# Sequence changes at the interface of a nanobody with a Microbacteriaceae nucleotidyltransferase

The starting design was a 124-residue nanobody (VHH) directed against a nucleotidyltransferase from Microbacteriaceae, on which it had no well-defined modelled position. All structures and binding effects described here were computed from predicted complexes, and none was measured.

Target sequence, possibly a single domain of the enzyme: MNTVTDRSATIWTDGTLPQRMYWRDRRWRVTDTPTALFGEPEYSHPLMTHSPLARIGWRFQATDENGESVVVDAVRVDNEWVIARTYQ

Starting nanobody sequence: QVQLVESGGGLVQAGGSLRLSCAASGRTLSIGTVGWFRRAPGKEREFVATILLRYDLTFYTDSVKGRFTISRDHAKNTVSLQMNSLRPEDTAVYYCAASSGFTLSRSEEAYSYWGQGTRVTVSA

In silico complex, binder last:
């Protein structure tokens, strides 16, 4: 039972948004507008205001050199990008 | 104060299955991430699996991929670890851990709440 295969990816961003990915020995271009994936951190502070949701990763469509496309959820695990889910 | 309680451990023959459950007791807190760790005899505790509850996003250590599944049961408000195709090397005390944070992590330091553990023994 495999819900995720080939987990590690290298993702290049423009500082914020994913632009390109190396994954499964292929080069991919991001071909949609990535959607942020958010966690809701518990933030407690004496002067607390509404905190923005913490971004944990991105959902985006990636297209390889052959025109094959996949939608992925890419999340940070420690210091690396992991493809946690793929969609067809 | 949150206390986590694991259940479902026991003795099983190699190739068998067990389902572990993790339930929170005490004050209700917002829990964002739940992980499973295990300690085999004579070894340090190691990461097994984690789930980010908001998106049901999961991550597993390589040795359990395809055999173990972490999931949430919304009806019972529990997190489970389904362990299939068990091997003697899976013998360990299994610990549930939780964080109010939303970062998936393999590191014990990311988890603030810990259960007492449930023993799993897999015989050859």
């Amino acid at each position: 039972m495999n819900t995720v295969t080939d987990r590690s990816a290298t993702i290049w961003t423009d500082g914020t948004l994913p632009q390109r990915m190396y994954w499964r020995d292929r080069r991919w271009r991001v071909t949609d507008t990535p959607t942020a994936l958010f966690g809701e951190p518990e933030y407690s502070h004496p002067l607390m205001t509404h905190s923005p949701l913490a971004r944990i990763g991105w959902r985006f469509q990636a297209t390889d050199e052959n025109g094959e496309s996949v939608v992925v959820d890419a999340v940070r695990v420690d210091n690396e990008w992991v493809i946690a889910r793929t969609y067809q | 104060q949150v206390q986590l309680v694991e259940s479902g451990g026991g003795l099983v023959q190699a190739g068998g299955s067990l389902r572990l459950s993790c339930a929170a007791s005490g004050r209700t807190l917002s829990i964002g991430t739940v992980g499973w760790f295990r300690r085999a005899p004579g070894k340090e505790r190691e990461f097994v699996a984690t789930i980010l509850l908001r998106y049901d996003l999961t991550f597993y250590t390589d040795s359990v991929k395809g055999r173990f599944t972490i999931s949430r049961d919304h009806a019972k408000n529990t997190v489970s670890l389904q362990m299939n195709s068990l091997r003697p090397e899976d013998t360990a005390v299994y610990y549930c851990a939780a964080s109010s944070g939303f970062t998936l992590s393999r590191s014990e330091e990311a988890y603030s709440y810990w259960g007492q553990g449930t023993r799993v023994t897999v015989s050859a």

Residues are numbered sequentially along each chain, without an antibody numbering scheme. Every mutation was made in the binder, and each design was built from and compared with the best one so far, called the reference.

## Design 1: Y55I, F59Y and S100Y

Combining Y55I and F59Y in CDR2 with S100Y in CDR3 gave a poorer predicted binder. The mutations removed one aromatic ring, added a hydroxyl to another and introduced a third. Neither this design nor the starting one could be placed reliably, so contacts offered no explanation.

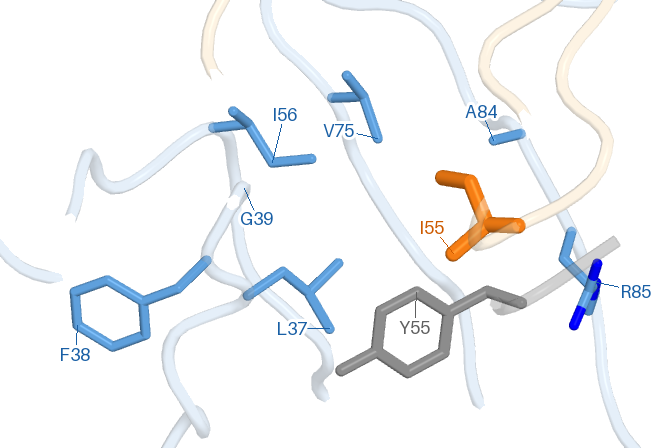
Y55I beside target Leu37, Val75, Ala84 and Arg85, with the old side chain in gray, the new one in orange and target residues in blue. Each close-up shows one of several predicted models, with close polar atoms joined by dashes; only those that persist from model to model count as bonds in the text.

## Design 2: F102Y

F102Y in CDR3 left predicted affinity essentially unchanged. Tyrosine kept the ring and added a group capable of hydrogen bonding, but the binder's position remained uncertain. The starting design stayed as the reference.

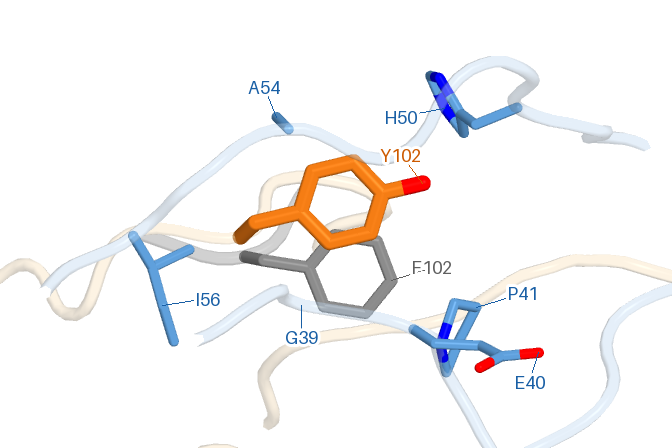
F102Y near target Gly39, Glu40, His50 and Ala54, with the old binder superimposed on the new pose.

## Design 3: L104I

With L104I in CDR3, the modelled interaction became stronger. The binder now took up a defined position, in which its Ile104 rested against target Val75 and Val77 and formed a main-chain hydrogen bond with the backbone of target Asp78. Isoleucine branches close to the backbone and favors extended conformations, which may have suited this hydrophobic strand. This design became the reference.

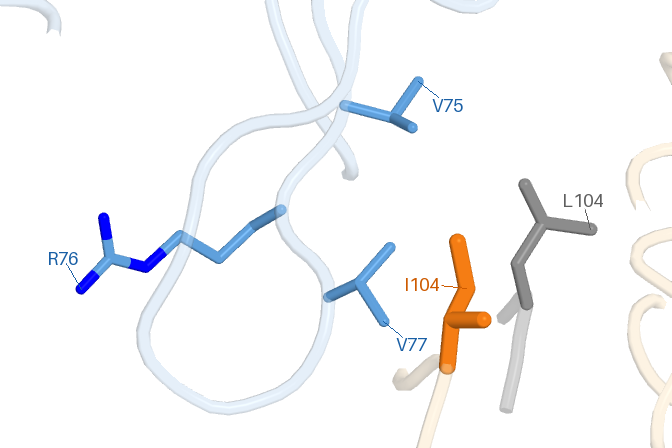
L104I alongside target Val75, Arg76 and Val77.

## Design 4: Y55R, F102M and R106S

Predicted affinity decreased sharply with Y55R, F102M and R106S, and the complex lost its defined arrangement. In the reference, binder Tyr55 had hydrogen-bonded to target Asp73 and lain against Ala84 and Arg85. In the binder's CDR3, Phe102 had contacted target Leu53 and Ala54, while Arg106 had formed salt bridges with target Asp78 and Glu80. With aromatic packing and charge pairing altered together, no single mutation could be blamed.

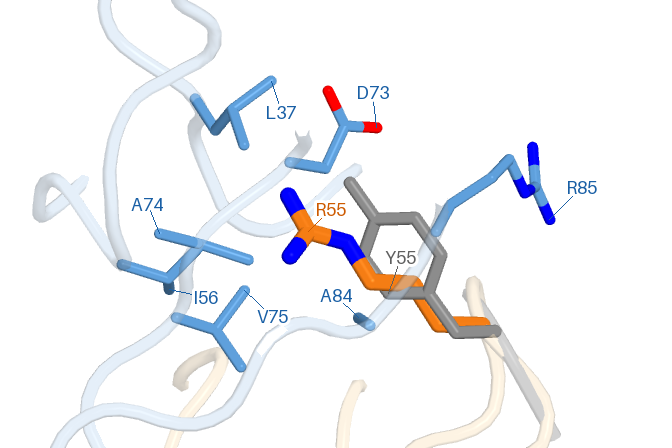
Y55R superimposed on the earlier pose, near target Asp73, Val75, Ala84 and Arg85.

## Design 5: G101S

The CDR3 mutant G101S was predicted to bind more weakly. Binder Gly101 had grazed target Gly39 and Ile56, whereas serine made only marginal contact with target Ala54. Such light contacts did not account for the loss.

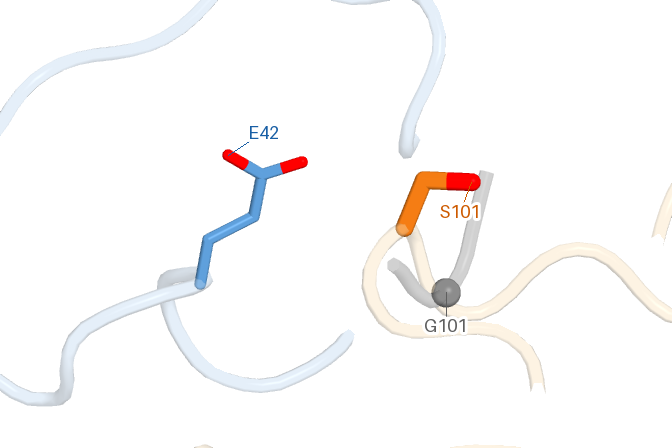
G101S shown with target Glu42.

## Design 6: Y55I, T58Q and F59W

The CDR2 mutations Y55I, T58Q and F59W made the modelled interaction much weaker, leaving no dependable placement. Isoleucine at binder position 55 lacked the hydroxyl to bond with target Asp73. Binder Thr58 had made a backbone hydrogen bond to target Arg7, and binder Phe59 had covered target Val77 and Val82, where tryptophan may have been too bulky. The three effects could not be separated.

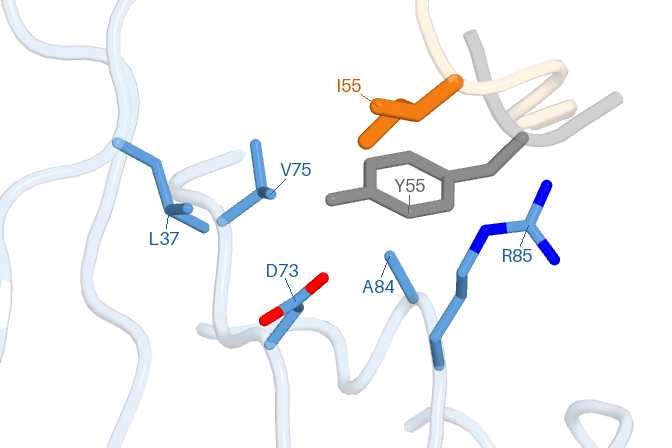
Y55I among target Leu37, Asp73, Val75, Ala84 and Arg85.

## Design 7: T103I

T103I in CDR3 produced a comparable predicted binder and was not retained. Neither side chain engaged the target consistently, so the added hydrophobic surface apparently found no partner. The neighboring binder Ile104 lost its contact with target Val75 and its backbone bond to Asp78, at no evident net cost.

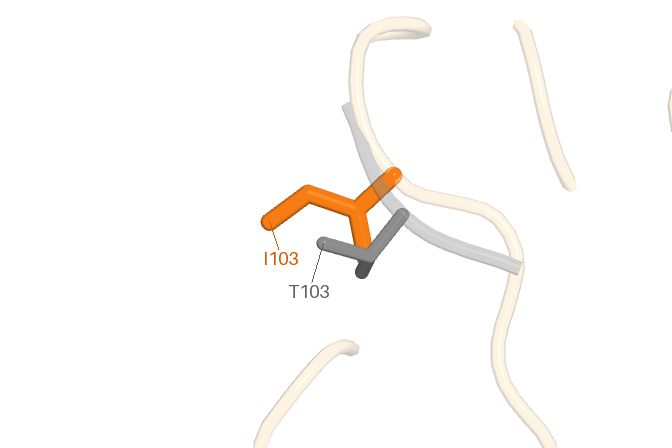
T103I, with no target residue near enough to be shown.

## Design 8: Y55V, G101V and F102M

Together, Y55V, G101V and F102M decreased predicted affinity, and the binder's orientation became uncertain. Valine at position 55 could not reproduce tyrosine's hydrogen bond to target Asp73. The other mutations restricted a flexible CDR3 position and removed the ring next to target Leu53 and Ala54, so any of the three could have contributed.

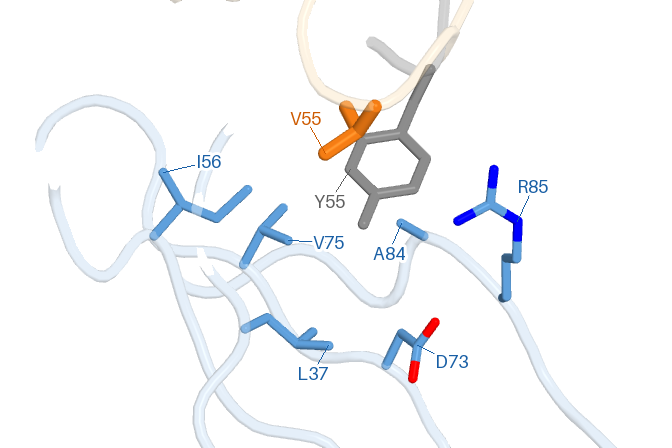
Y55V near target Asp73, Val75, Ala84 and Arg85.

## Design 9: S100G, G101S and S112A

The design carrying S100G, G101S and S112A in CDR3 was predicted to bind more tightly. Binder positions 100 and 112 had no persistent target contact before or after, and position 101 merely exchanged a glancing contact with target Gly39 and Ile56 for one with Ala54. Elsewhere, binder Tyr55 gained packing against target Val75, while binder Ile104 lost both that valine and its backbone bond to target Asp78.

The benefit was probably indirect, arising from loop conformation. Because G101S alone had been unfavorable, its companions presumably outweighed or altered its effect. All three mutations passed into the new reference.

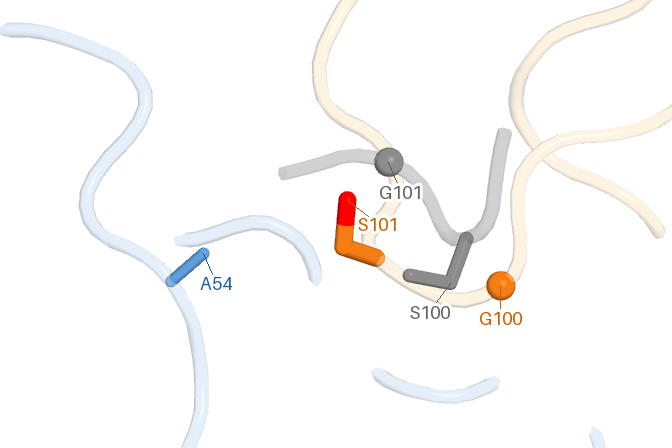
G101S and S100G shown with target Ala54.

## Design 10: R27Y, L57I and F102M

R27Y, L57I and F102M, one in each CDR, gave a far poorer predicted binder with no settled position. Binder Arg27 had lacked a stable partner, but binder Leu57 had contacted target Arg7 and Val82, and binder Phe102 had lain against target Gly39. Disturbed packing at either site was a plausible cause, although neither was isolated.

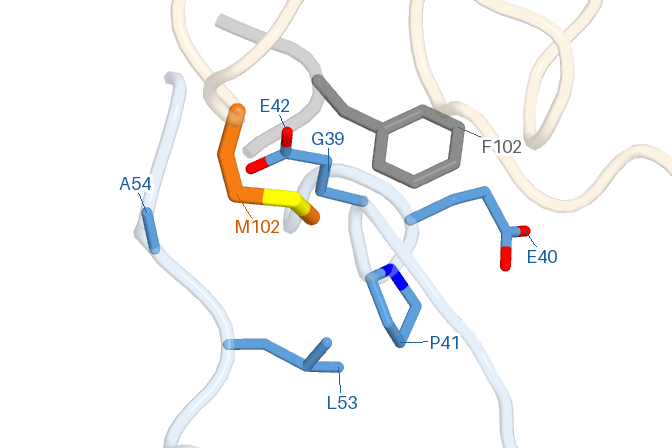
F102M near target Gly39 to Glu42, Leu53 and Ala54.

## Design 11: R27L

R27L in CDR1 weakened the modelled interaction. Neither arginine nor leucine held a steady contact with the target. Binder Phe102 regained target Ala54, and binder Ile104 recovered its contact with target Val75 and its backbone bond to Asp78. These gains left the result unexplained, and showed that added contacts need not improve a design.

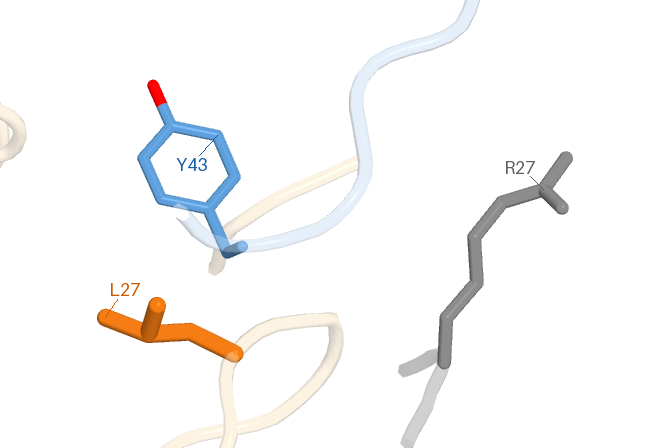
R27L near target Tyr43, with the old binder overlaid on the new pose.

## Design 12: R54S

R54S in CDR2 caused a large decrease in predicted affinity. Binder Arg54 had sat close to target Arg59, an apparently repulsive pairing, whereas serine made no lasting contact. Binder Tyr55 also lost target Val75, although binder Leu57 gained target Ala84. The arginine's length or charge may have helped position CDR2 by enough to outweigh the nearby positive charge.

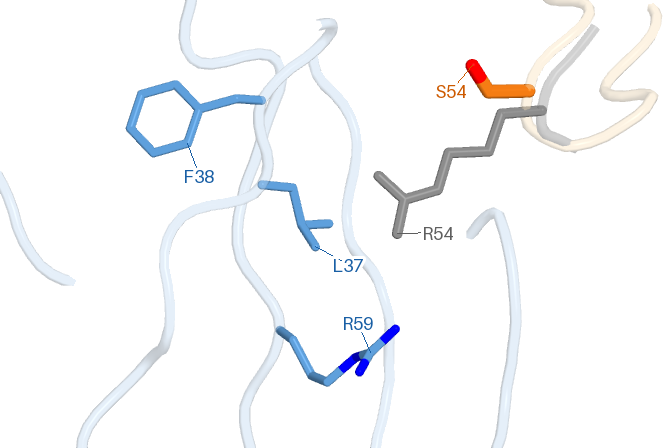
R54S beside target Leu37, Phe38 and Arg59.

## Design 13: I104L

The reversion I104L was predicted to bind more weakly. Leucine kept the contact with target Val77 and even restored the backbone hydrogen bond to target Asp78. Isoleucine had now been preferred in two backgrounds, which suggested that its branched shape mattered more than that bond.

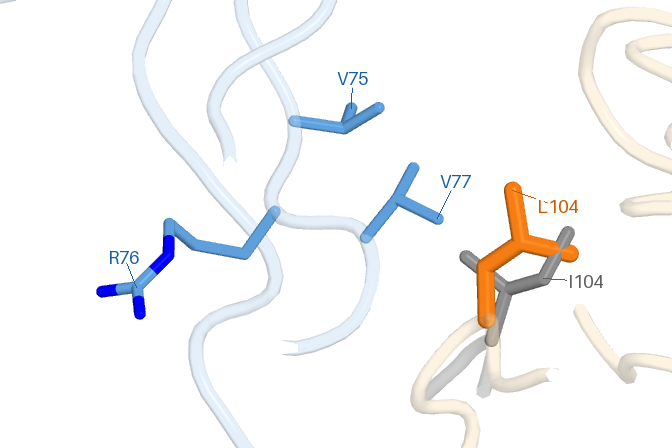
I104L alongside target Val75, Arg76 and Val77.

## Design 14: L52W

L52W in CDR2 yielded a poorer predicted binder. Leucine had only brushed target Val75, while tryptophan packed against both Val75 and Ile56 of the target. However, the binder shifted, its Tyr55 left target Val75, and its Arg54 moved away from target Arg59. The large ring seemed to gain local contact at the expense of the surrounding fit.

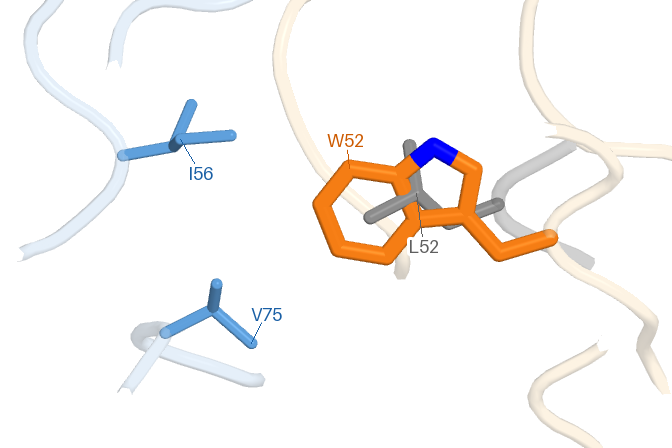
L52W next to target Ile56 and Val75.

## Design 15: L52V

L52V, a smaller replacement at the same position, also decreased predicted affinity. Valine made slight contact with target Ile56 instead of Val75, and the binder again moved. Its Arg54 drew away from target Arg59, and its Tyr55 abandoned target Asp73 to pack against Leu37 and Phe38, hydrogen-bonding to the latter's backbone. Leucine's intermediate size may therefore have helped keep CDR2 aligned.

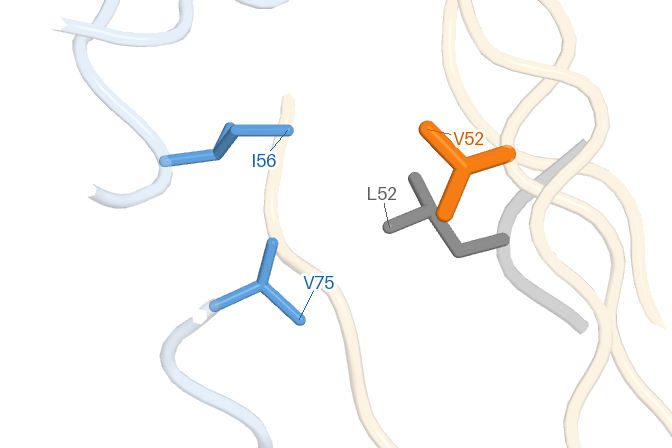
L52V next to target Ile56 and Val75.

## Design 16: G100S

Restoring serine with G100S made the modelled interaction weaker. Neither residue touched the target consistently. This reversion isolated one part of design 9 and supported a contribution from binder Gly100, perhaps because glycine permits backbone angles that serine disfavors.

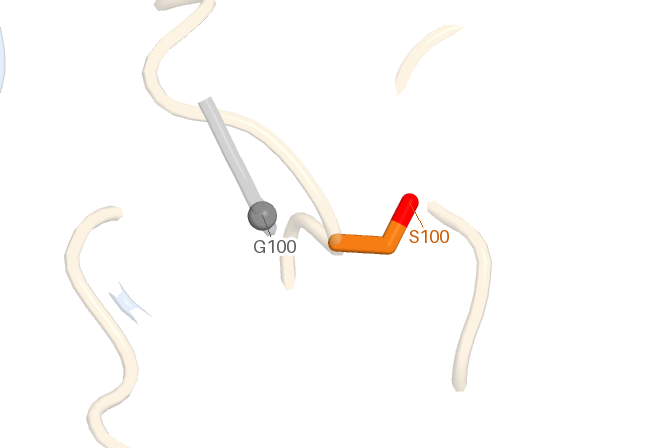
G100S, with no target residue within drawing distance.

## Design 17: Y55R, I104L and R106H

With Y55R, I104L and R106H, the nanobody was predicted to bind far more weakly and could no longer be positioned with confidence. Arginine replaced the binder's well-packed Tyr55 with a positive charge where the ring had met target Arg85. Histidine, shorter and mostly neutral, was unlikely to preserve the salt bridges to target Asp78 and Glu80. I104L had already been unfavorable alone, but each mutation's share remained unknown.

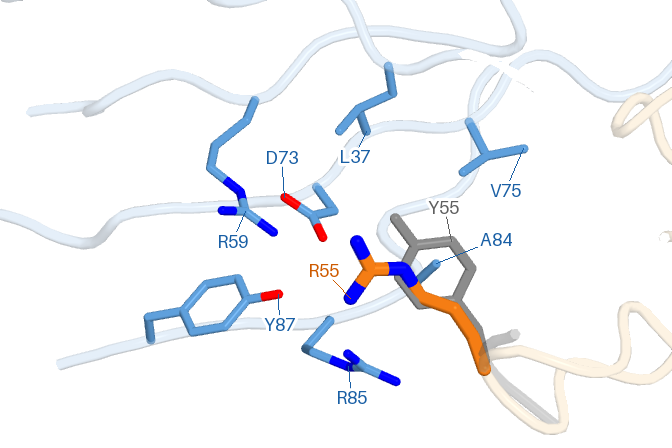
Y55R overlaid on the earlier pose, among target Arg59, Asp73, Val75 and Arg85.

## Design 18: F102G

F102G in CDR3 greatly increased predicted affinity. Phenylalanine had rested on target Gly39, whereas glycine only skimmed Gly39 and Ile56. The gains appeared elsewhere as the binder shifted: its Ile31 met target Glu40, its Leu52 packed against target Val75, and its Ser101 formed a backbone-to-backbone hydrogen bond with target Ala54.

Removing the ring may have let the loop bend and seat more closely, consistent with the neutral effect of the ring-preserving F102Y. Methionine, also bulky, had been tried only alongside other mutations. F102G was carried into the reference.

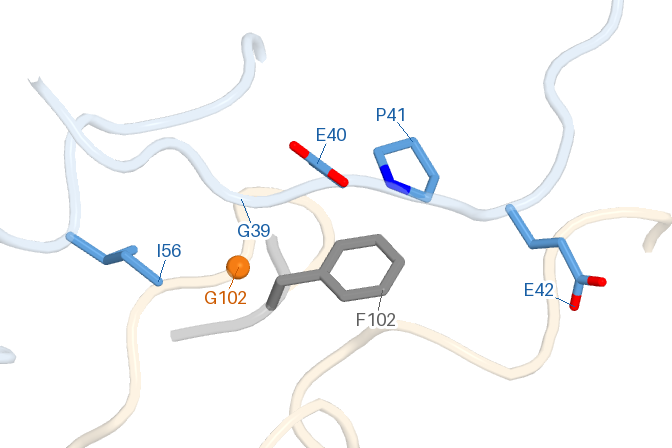
F102G near target Gly39 to Glu42 and Ile56.

## Design 19: L57N

The modelled interaction became much weaker with L57N in CDR2. Binder Leu57 had lain against target Val82, and with asparagine no reliable complex emerged. The two side chains are of broadly similar size, so the likely cause was the placement of a polar amide against a hydrophobic surface. The mutation was discarded.

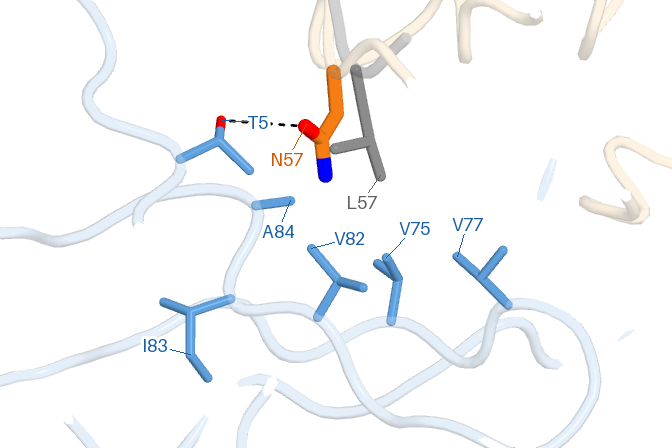
L57N near target Val75, Val77, Val82 and Ala84.

## The final design and the preferences of the target

Design 18 was the best overall and a far better predicted binder than the starting nanobody. It carried S100G, G101S, F102G, L104I and S112A, all in CDR3, and its interface was modelled with confidence.

Final nanobody sequence: QVQLVESGGGLVQAGGSLRLSCAASGRTLSIGTVGWFRRAPGKEREFVATILLRYDLTFYTDSVKGRFTISRDHAKNTVSLQMNSLRPEDTAVYYCAASGSGTISRSEEAYAYWGQGTRVTVSA

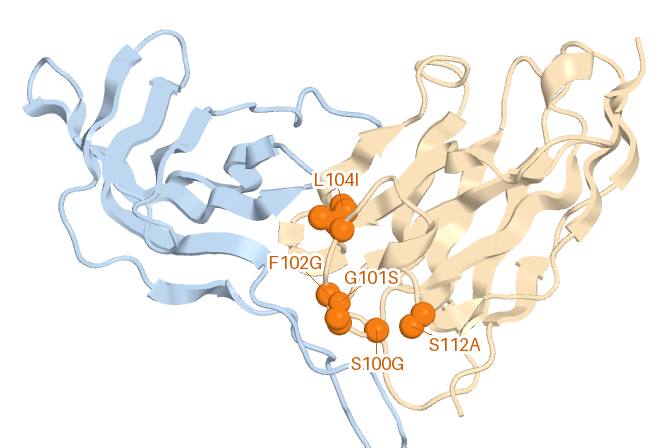
The final complex, with the target in pale blue, the binder in pale orange and side chains that differ from the start as orange spheres.

The predictions favored a hydrophobic CDR2 face against the target's strands. Binder Leu52 met target Val75, binder Leu57 met target Val82, and binder Phe59 covered target Val77 and Val82. Binder Tyr55 supplied both a ring for target Val75, Ala84 and Arg85 and a hydrogen bond to target Asp73.

Polar and charged groups surrounded this patch. Binder Arg106 paired with target Asp78 and Glu80, and binder Ser105 also hydrogen-bonded to that aspartate. Binder Arg54 formed a salt bridge with target Glu40 and a backbone hydrogen bond to target Arg85, despite its proximity to target Arg59. In CDR1, Arg27 and Ile31 lay against target Tyr43 and Glu40, respectively.

In CDR3, the predictions favored glycine at positions 100 and 102, flanking the backbone bond from Ser101 to target Ala54, and isoleucine over leucine at 104. These preferences appeared to reflect loop shape more than direct contact. The changes to avoid in the binder were a polar residue such as asparagine at 57, a larger or smaller side chain at 52, and loss of the arginine at 54 or 27. Keeping Tyr55, Phe59 and Arg106 was also favored, though that evidence came only from their contacts and from designs with several mutations.